# Editing an antibody Fv against a Conexibacter cupin

The surface this antibody covers is a set of strands and their adjoining loops, with an exposed tryptophan and a run of acidic side chains. It belongs to the (S)-ureidoglycine aminohydrolase cupin domain-containing protein of Conexibacter arvalis.

Target sequence: MAMHRMETAGAALTPAGRKATTIAGDPVEAWTALYEDERVEVGVWECTPGSFTSHWDGRTESIHVISGEGTLIEEDGTRHELTPGALVVMPAGARGTWEIRETIVKSYTIVQSG

Starting Fv: VH: EVQLVESGGGLIQPGGSLRLSCAASGFAFSNFKMSWVRQAPGKGLEWVSVIYVSGSTNYADSVKGRFTISRDNSKNTLYLQMSSLRAEDTAVYYCARDHDYAMDYWGQGTMVTVSS VL: DIQMTQSPFTLSASVGDRVTITCRASQSVGGKLNWYQQKPGKAPKLLIYAASNLQSGVPSRFSGSESGTDFTLTISSLQPEDFATYYCQQSYGRPWTFGQGTKVEIK

Predicted starting complex, target first:
Amino acid sequence: MAMHRMETAGAALTPAGRKATTIAGDPVEAWTALYEDERVEVGVWECTPGSFTSHWDGRTESIHVISGEGTLIEEDGTRHELTPGALVVMPAGARGTWEIRETIVKSYTIVQSG
Amino acid sequence: EVQLVESGGGLIQPGGSLRLSCAASGFAFSNFKMSWVRQAPGKGLEWVSVIYVSGSTNYADSVKGRFTISRDNSKNTLYLQMSSLRAEDTAVYYCARDHDYAMDYWGQGTMVTVSS
Amino acid sequence: DIQMTQSPFTLSASVGDRVTITCRASQSVGGKLNWYQQKPGKAPKLLIYAASNLQSGVPSRFSGSESGTDFTLTISSLQPEDFATYYCQQSYGRPWTFGQGTKVEIK
């Protein structure tokens, strides 16, 4: 199996359009998947300012914020600041609301539960 | 905008081989896992195979060892190489984009008929 | 293999009716259950993903719900364009499997 590598700084990302779960603003996402198999996906993602919801059904996601500013808010109101260097894990079953103030770029790893 | 167009279907004798193609456009093909799903005439849907972004693959037991899924990201094309074909393989073959384990866009299908 | 048992096999209904289709998984599928609509001679179209999430562009009269291993697709007020065959599908365990389908016909 070959190893996979990319530079995350200034990575060319493929636009994927407006977030379907938008609450406010006009958040537009883009990403590049560096690697994916049946259990894991790894890549770089960006999203422009706005607010939207996410759910982690049957999967755990770990993110490392490369640039930007925002907040990820749990259903109980717990707030996690998203600033460069932040490492956040959303375990399977998590629900959250994103509030993005400056375009966030993150690396991500998603692991499937099944 | 998203388009998937299958081709390569036709009439083939049992034991024969056939290669299906699926041309993709309107999305970043290399970011998505892709599947083949088939439907025998008058019957339900059967998942056949998936290829992930990494090139990893999985197959339904009914086709394992006889079918090979592949992709060419430079041509935005998905393939299904079928060999040792049987009458039971007669079906419309759909290619589908798989986003987050749901097949959100499908082609219109190509018919494969395996008959003496 | 995870078996998906759909009921009813055929359902006769009138425009305006509330339609409910059920799907039972032979084991837990971790919420990875999708619903597709297929009209004769056409490819399937995704309606619901992850048990209850409405795909973009799908009318709000469609909804999905989950209780344990039982899944339900509901059409709150059937429209003429909703006469079709509906399939559930799990994407939790390989091989990914579909229910046998439910054909919704004009009464």

Nothing here comes from an assay: all structures and effects on binding are a model's predictions. Binder residues are marked VH or VL, and unmarked residues belong to the target. Numbering is sequential along each chain and follows no antibody scheme.

## Design 1

VH H99 rests against W31, while VL G31 has no steady target contact. Does the variant with VH H99R and VL G31L gain or lose affinity?

It loses a great deal of predicted affinity, so the starting design stays. The model cannot place the variant reliably, leaving no contacts to explain the loss.

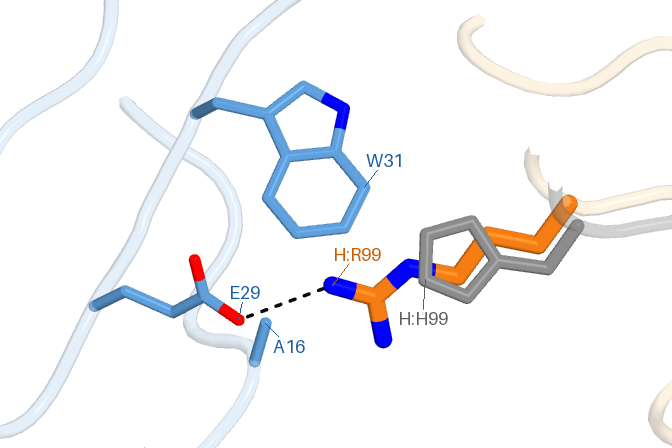
VH H99R near A16, E29 and W31, with the old side chain gray, the new one orange and target residues blue. Here and below, any dashes link polar atoms that lie close in one sampled model; the discussion ignores those that don't recur across predictions.

## Design 2

VL N53 grazes H55 and D57, and VL Y92 lies against G114. Would VL N53E with VL Y92E make a stronger or a weaker candidate?

Far weaker, the prediction says, with no dependable binding geometry. Adding two negative charges may be costly against an already acidic surface.

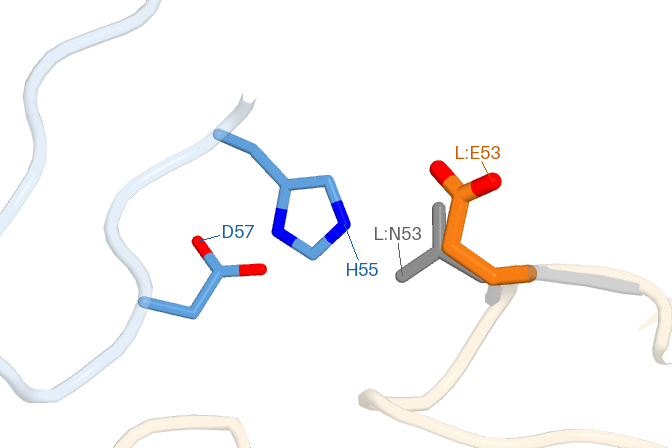
VL N53E near H55 and D57, with the variant laid onto the earlier design's pose.

## Design 3

VH V53, in CDR-H2, touches E36 and hydrogen-bonds to it through its backbone. Is VH V53L a help, a hindrance or neither?

A large hindrance to modelled binding, and no convincing complex emerges. Leucine branches farther from the backbone than valine, so it may fit this spot poorly.

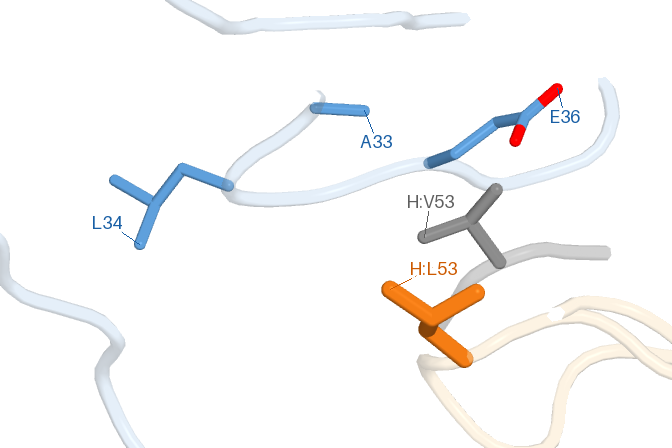
VH V53L beside A33, L34 and E36.

## Design 4

VH K33, in CDR-H1, forms a salt bridge with E36, while framework residue VL Y49 makes no steady contact. What do VH K33R and VL Y49I do to binding strength?

Predicted strength increases, and both edits are carried forward. VH R33 keeps the bridge, VL I49 brushes H55, and VH Y101 now settles against H55. Arginine's broader charged group may suit E36, or the smaller isoleucine may make room; their effects cannot be separated here.

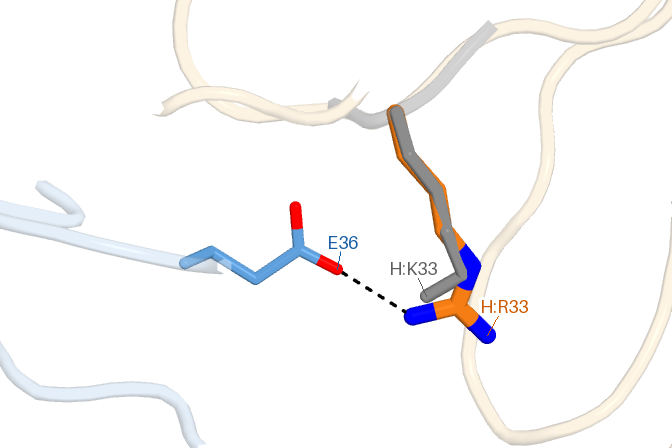
VH K33R beside E36.

## Design 5

VH H99, in CDR-H3, leans on W31. Does VH H99R alone leave binding better or worse than in the best design so far?

Worse, as computed, so design 4 stays. The arginine keeps the W31 contact and pairs with E29, and VH Y101 trades H55 for Q112. However, VH D100 loses its salt bridge to R59 and VH V53 leaves A33, which may outweigh the gain.

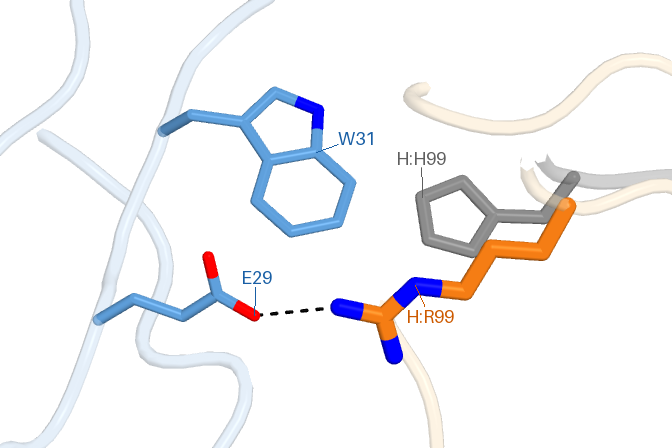
VH H99R beside E29 and W31.

## Design 6

VH S54 touches Y35 and hydrogen-bonds to the E36 backbone, while VH D100 pairs with R59. Would VH S54N with VH D100L be a stronger or a weaker candidate?

Much weaker, the model suggests, and its placement is uncertain. Asparagine may disturb the close backbone pairing, and leucine cannot form a salt bridge, so either could be responsible.

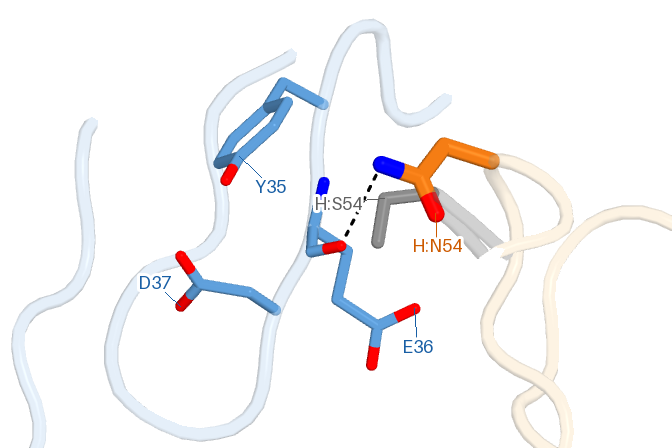
VH S54N beside Y35, E36 and D37.

## Design 7

VH Y52 lies across E36, D37 and E38. VL K32 hydrogen-bonds to G58, Q112 and S113, and VL N53 contacts H55 and D57. What is the verdict on VH Y52F, VL K32Y and VL N53Y?

A hindrance to predicted binding. VH F52 keeps its contacts, but the pose shifts: VL Y32 bonds to D57 and R59, and VL Y53 reaches T21 and T53. These gains perhaps fail to repay the loss of the VH D100 bridge and of VH Y101's hold on H55 and D57.

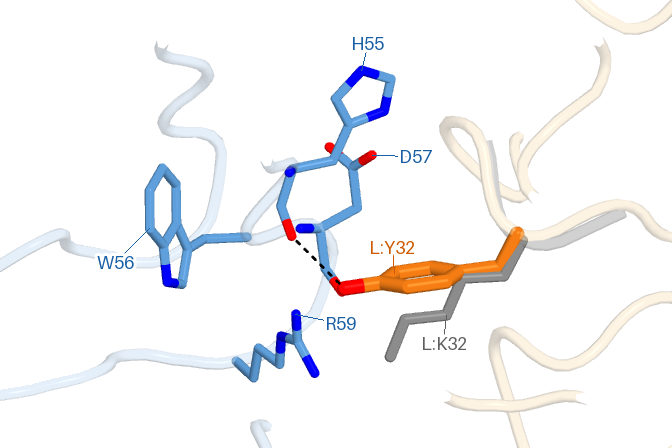
VL K32Y near H55, W56, D57 and R59, with the old binder laid onto the new pose.

## Design 8

VL S56, in CDR-L2, only just reaches A20. How does VL S56Y affect binding strength?

Computed strength decreases. The ring packs against A20, but VH Y101 gives up H55 and D57 for Q112. Extra bulk at the edge may unsettle more useful contacts.

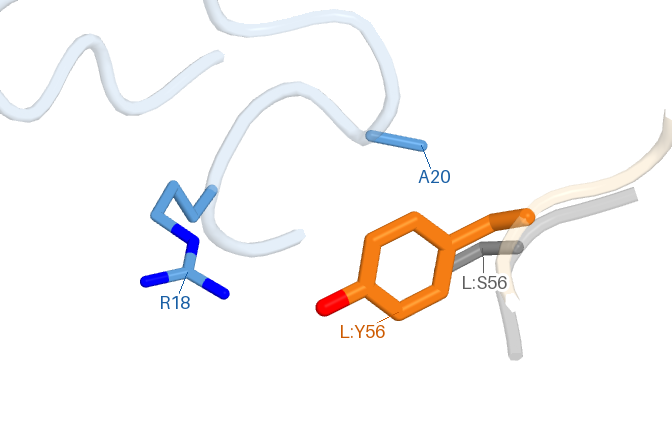
VL S56Y near R18 and A20.

## Design 9

VH H99 touches W31, and VL K32, in CDR-L1, bonds to G58, Q112 and S113. With VH H99R and VL K32D, is binding better or worse than in design 4?

Better, by prediction, and both edits are kept. In a shifted pose, VH R99 forms a salt bridge with E29, bonds to the A16 backbone and lies against W31. VL D32 bonds to H55 and pairs with R59, which VH D100 releases. Two like-charge pairs are tolerated: VL D32 near D57, and VH D100 near E29.

Since VH H99R alone fares worse, VL K32D makes the difference here, plausibly by giving R59 a replacement partner.

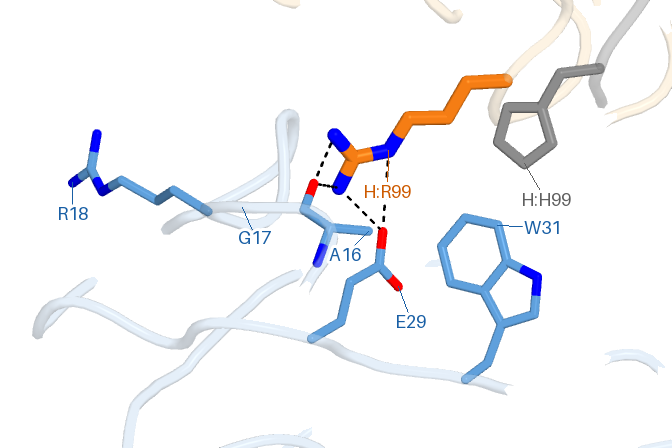
VH H99R among A16, G17, R18, E29 and W31.

## Design 10

VH Y52 covers E36 through E38, VH R99 pairs with E29, and VL D32 pairs with R59. Do VH Y52R, VH R99W and VL D32W raise or lower affinity?

Expected affinity falls sharply, and design 9 stays. No trustworthy pose results, but replacing two salt-bridging residues with bulky neutral rings is a plausible cause.

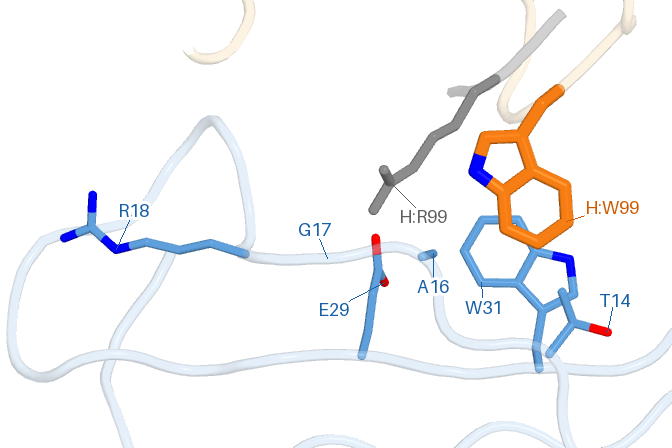
VH R99W near T14, A16, E29 and W31.

## Design 11

VL G31 now hydrogen-bonds to D57 through its backbone. Would VL G31L make a stronger or a weaker candidate?

Stronger, the model indicates, and this becomes the best design so far. Leucine keeps that bond and nestles against H55 and R95, apparently outweighing a lost salt bridge between VL E66 and R95. The same edit is part of design 1, so its value may depend on the shifted pose.

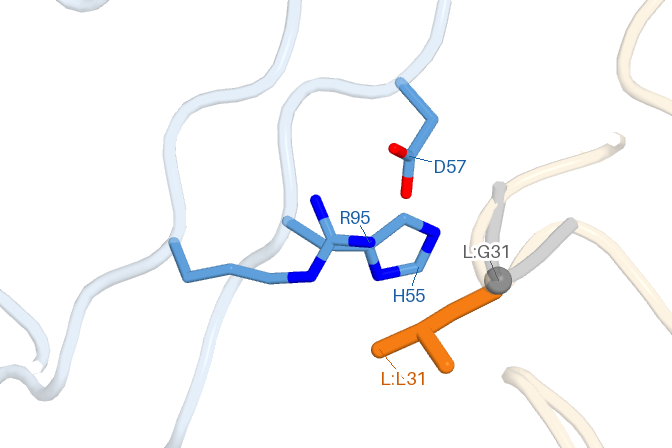
VL G31L beside H55, D57 and R95.

## Design 12

VH N58 hydrogen-bonds to E38, VL N53 touches T21, and VL S91 has no steady target partner. Do VH N58K, VL N53A and VL S91G help or hinder?

They help predicted binding, and all three are carried forward. VL A53 fits against both A20 and T21, VH K58 merely skims E38, and VL G91 still lacks a partner. VH R33 loses a salt bridge to E41. Alanine may suit that small patch, but the contacts do not clearly explain the gain.

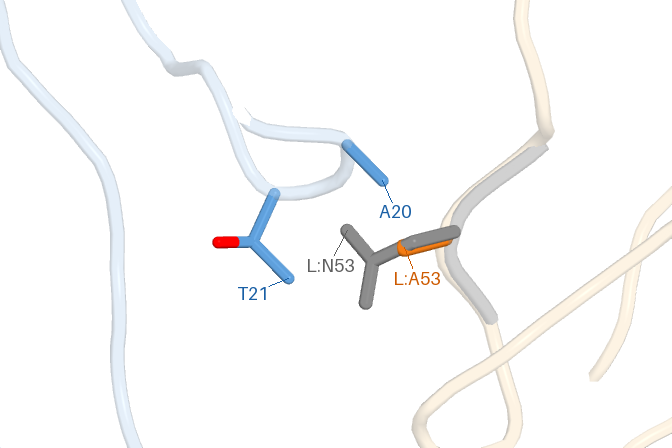
VL N53A beside A20 and T21.

## Design 13

VH R33 pairs with E36, VH Y101 bonds to R59 and Q112, and VL V29 grazes D57. What is the impact of VH R33D, VH Y101R and VL V29G?

Modelled binding strength drops steeply, so design 12 stays. VL G29 still grazes D57, but VH D33 now faces E36 and VH R101 faces R59. Repulsion between like charges probably contributes, and VH V53 also loses its grip on E36.

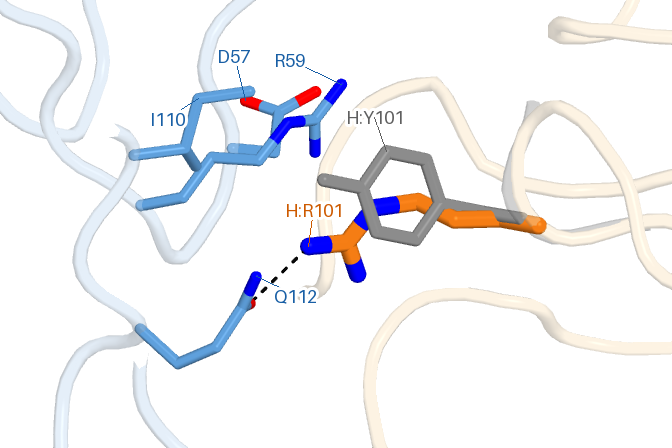
VH Y101R near D57, R59, I110 and Q112.

## Design 14

VH N31 hydrogen-bonds to the backbones of W31 and A33, while VL L31 sits against H55 and R95. Do VH N31T and VL L31F leave binding better or worse?

Worse, in the model. VH T31 bonds to T14 instead, and although VL F31 keeps leucine's contacts, VL D32 loses its bond to H55. The missing hydrogen bonds may account for the decline.

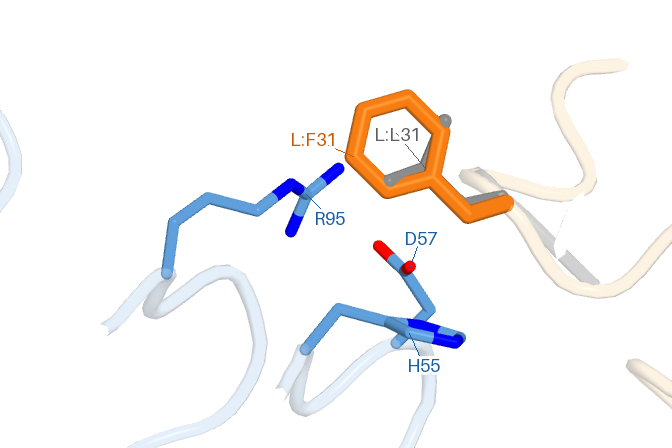
VL L31F beside H55, D57 and R95.

## Design 15

VH N31 holds W31 and A33, VL A53 meets A20 and T21, and VL Y92 covers D57 and G58. Does the variant with VH N31Y, VL A53P and VL Y92W gain or lose affinity?

It loses heavily in predicted affinity. VH Y31 trades its bonds to the target backbone for packing against T14 and T32, a likely cost. VL P53 retains only T21, VL W92 keeps the same partners, and VH R33 no longer packs against E36.

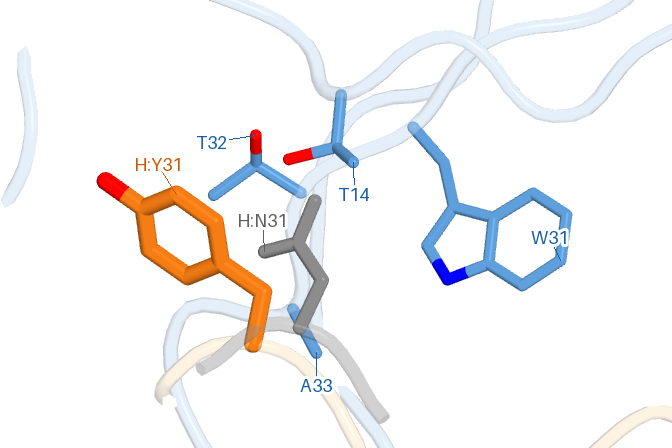
VH N31Y near T14, W31, T32 and A33.

## Design 16

VH A28 touches T14, and VL I49 touches A20. Would VH A28P with VL I49Y, which restores the original tyrosine, be stronger or weaker?

Far weaker, as computed. Both new residues keep those partners, and VL A53 loses T21, which hardly explains so large a drop. Tyrosine may crowd its neighbours, or proline may strain CDR-H1.

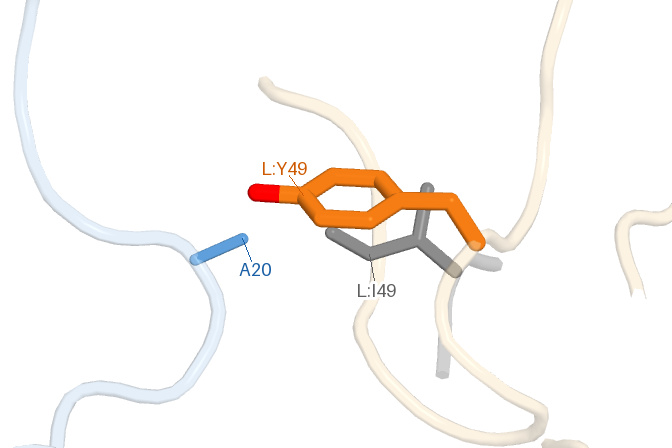
VL I49Y beside A20.

## Design 17

VH V53 rests against A33 and E36, with a backbone bond to the latter. Is VH V53I a help, a hindrance or neither?

Neither, really: predicted binding is about equal, and valine stays. Isoleucine holds E36 but not A33, while VH A28 loses T14 and VH N31 loses its bonds to W31 and A33. Sharing valine's branch point may make isoleucine more acceptable than leucine, though it is unclear why these losses cost so little.

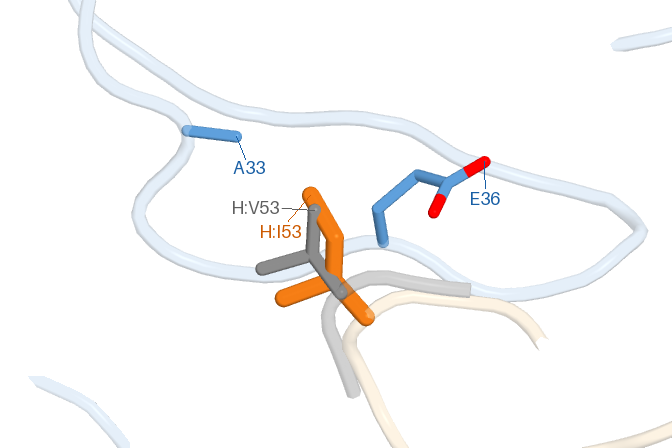
VH V53I beside A33 and E36.

## Design 18

VH D100 sits near the like-charged E29, and VL L31 contacts H55, D57 and R95. How do VH D100T and VL L31I change binding strength?

Predicted strength decreases, and neither edit is kept. VH T100 removes the charge conflict but makes no steady contact, and VL I31 misses R95. VH R99 loses A16, while VH Y101 gains H55 but loses its bond to R59. Together these losses seem to exceed any relief from repulsion.

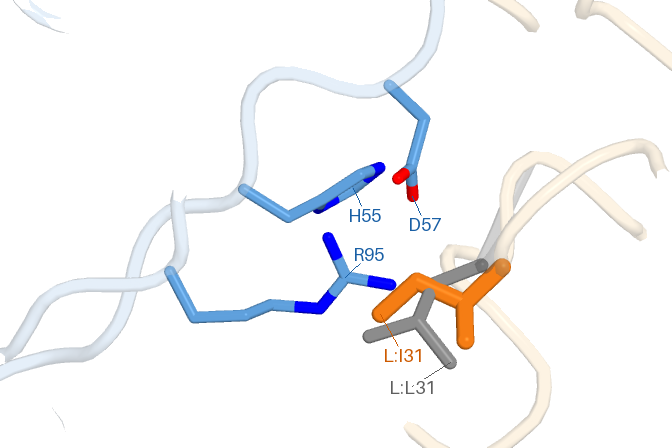
VL L31I near H55, D57 and R95.

## What does this target want from a binder?

Design 12 is the best overall and is predicted to bind far better than the start. It carries K33R, N58K and H99R in VH, and G31L, K32D, Y49I, N53A and S91G in VL.

Final Fv: VH: EVQLVESGGGLIQPGGSLRLSCAASGFAFSNFRMSWVRQAPGKGLEWVSVIYVSGSTKYADSVKGRFTISRDNSKNTLYLQMSSLRAEDTAVYYCARDRDYAMDYWGQGTMVTVSS VL: DIQMTQSPFTLSASVGDRVTITCRASQSVGLDLNWYQQKPGKAPKLLIIAASALQSGVPSRFSGSESGTDFTLTISSLQPEDFATYYCQQGYGRPWTFGQGTKVEIK

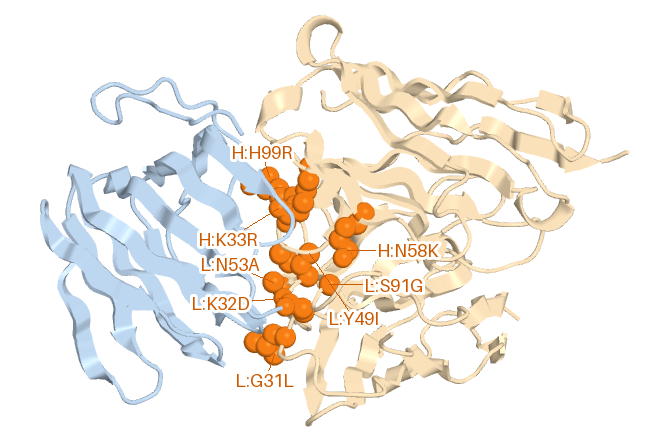
The whole final complex, with the target pale blue, the binder pale orange and side chains that differ from the start as orange spheres.

The predictions favor matched charges: arginine at VH 33 for E36, and arginine at VH 99 for E29 and W31 when accompanied by aspartate at VL 32 for R59. They also favor keeping compact residues along the target's strands, with VH N31 and VH S54 bonding to its backbone and a beta-branched side chain at VH 53. Aromatic rings complete the modelled core, with VH F32 on W31, VH Y52 across the acidic run and VH Y101 at R59 and Q112.

Around that core, the predictions prefer modest nonpolar side chains: leucine at VL 31 for H55 and R95, and, less certainly, isoleucine at VL 49 and alanine at VL 53 near A20. They disfavor leucine at VH 53 and tyrosine at VL 56. Judging from combined edits, they also argue against new like charges facing E36 or R59, and against large rings at VH 31, VH 99, VL 31 or VL 32.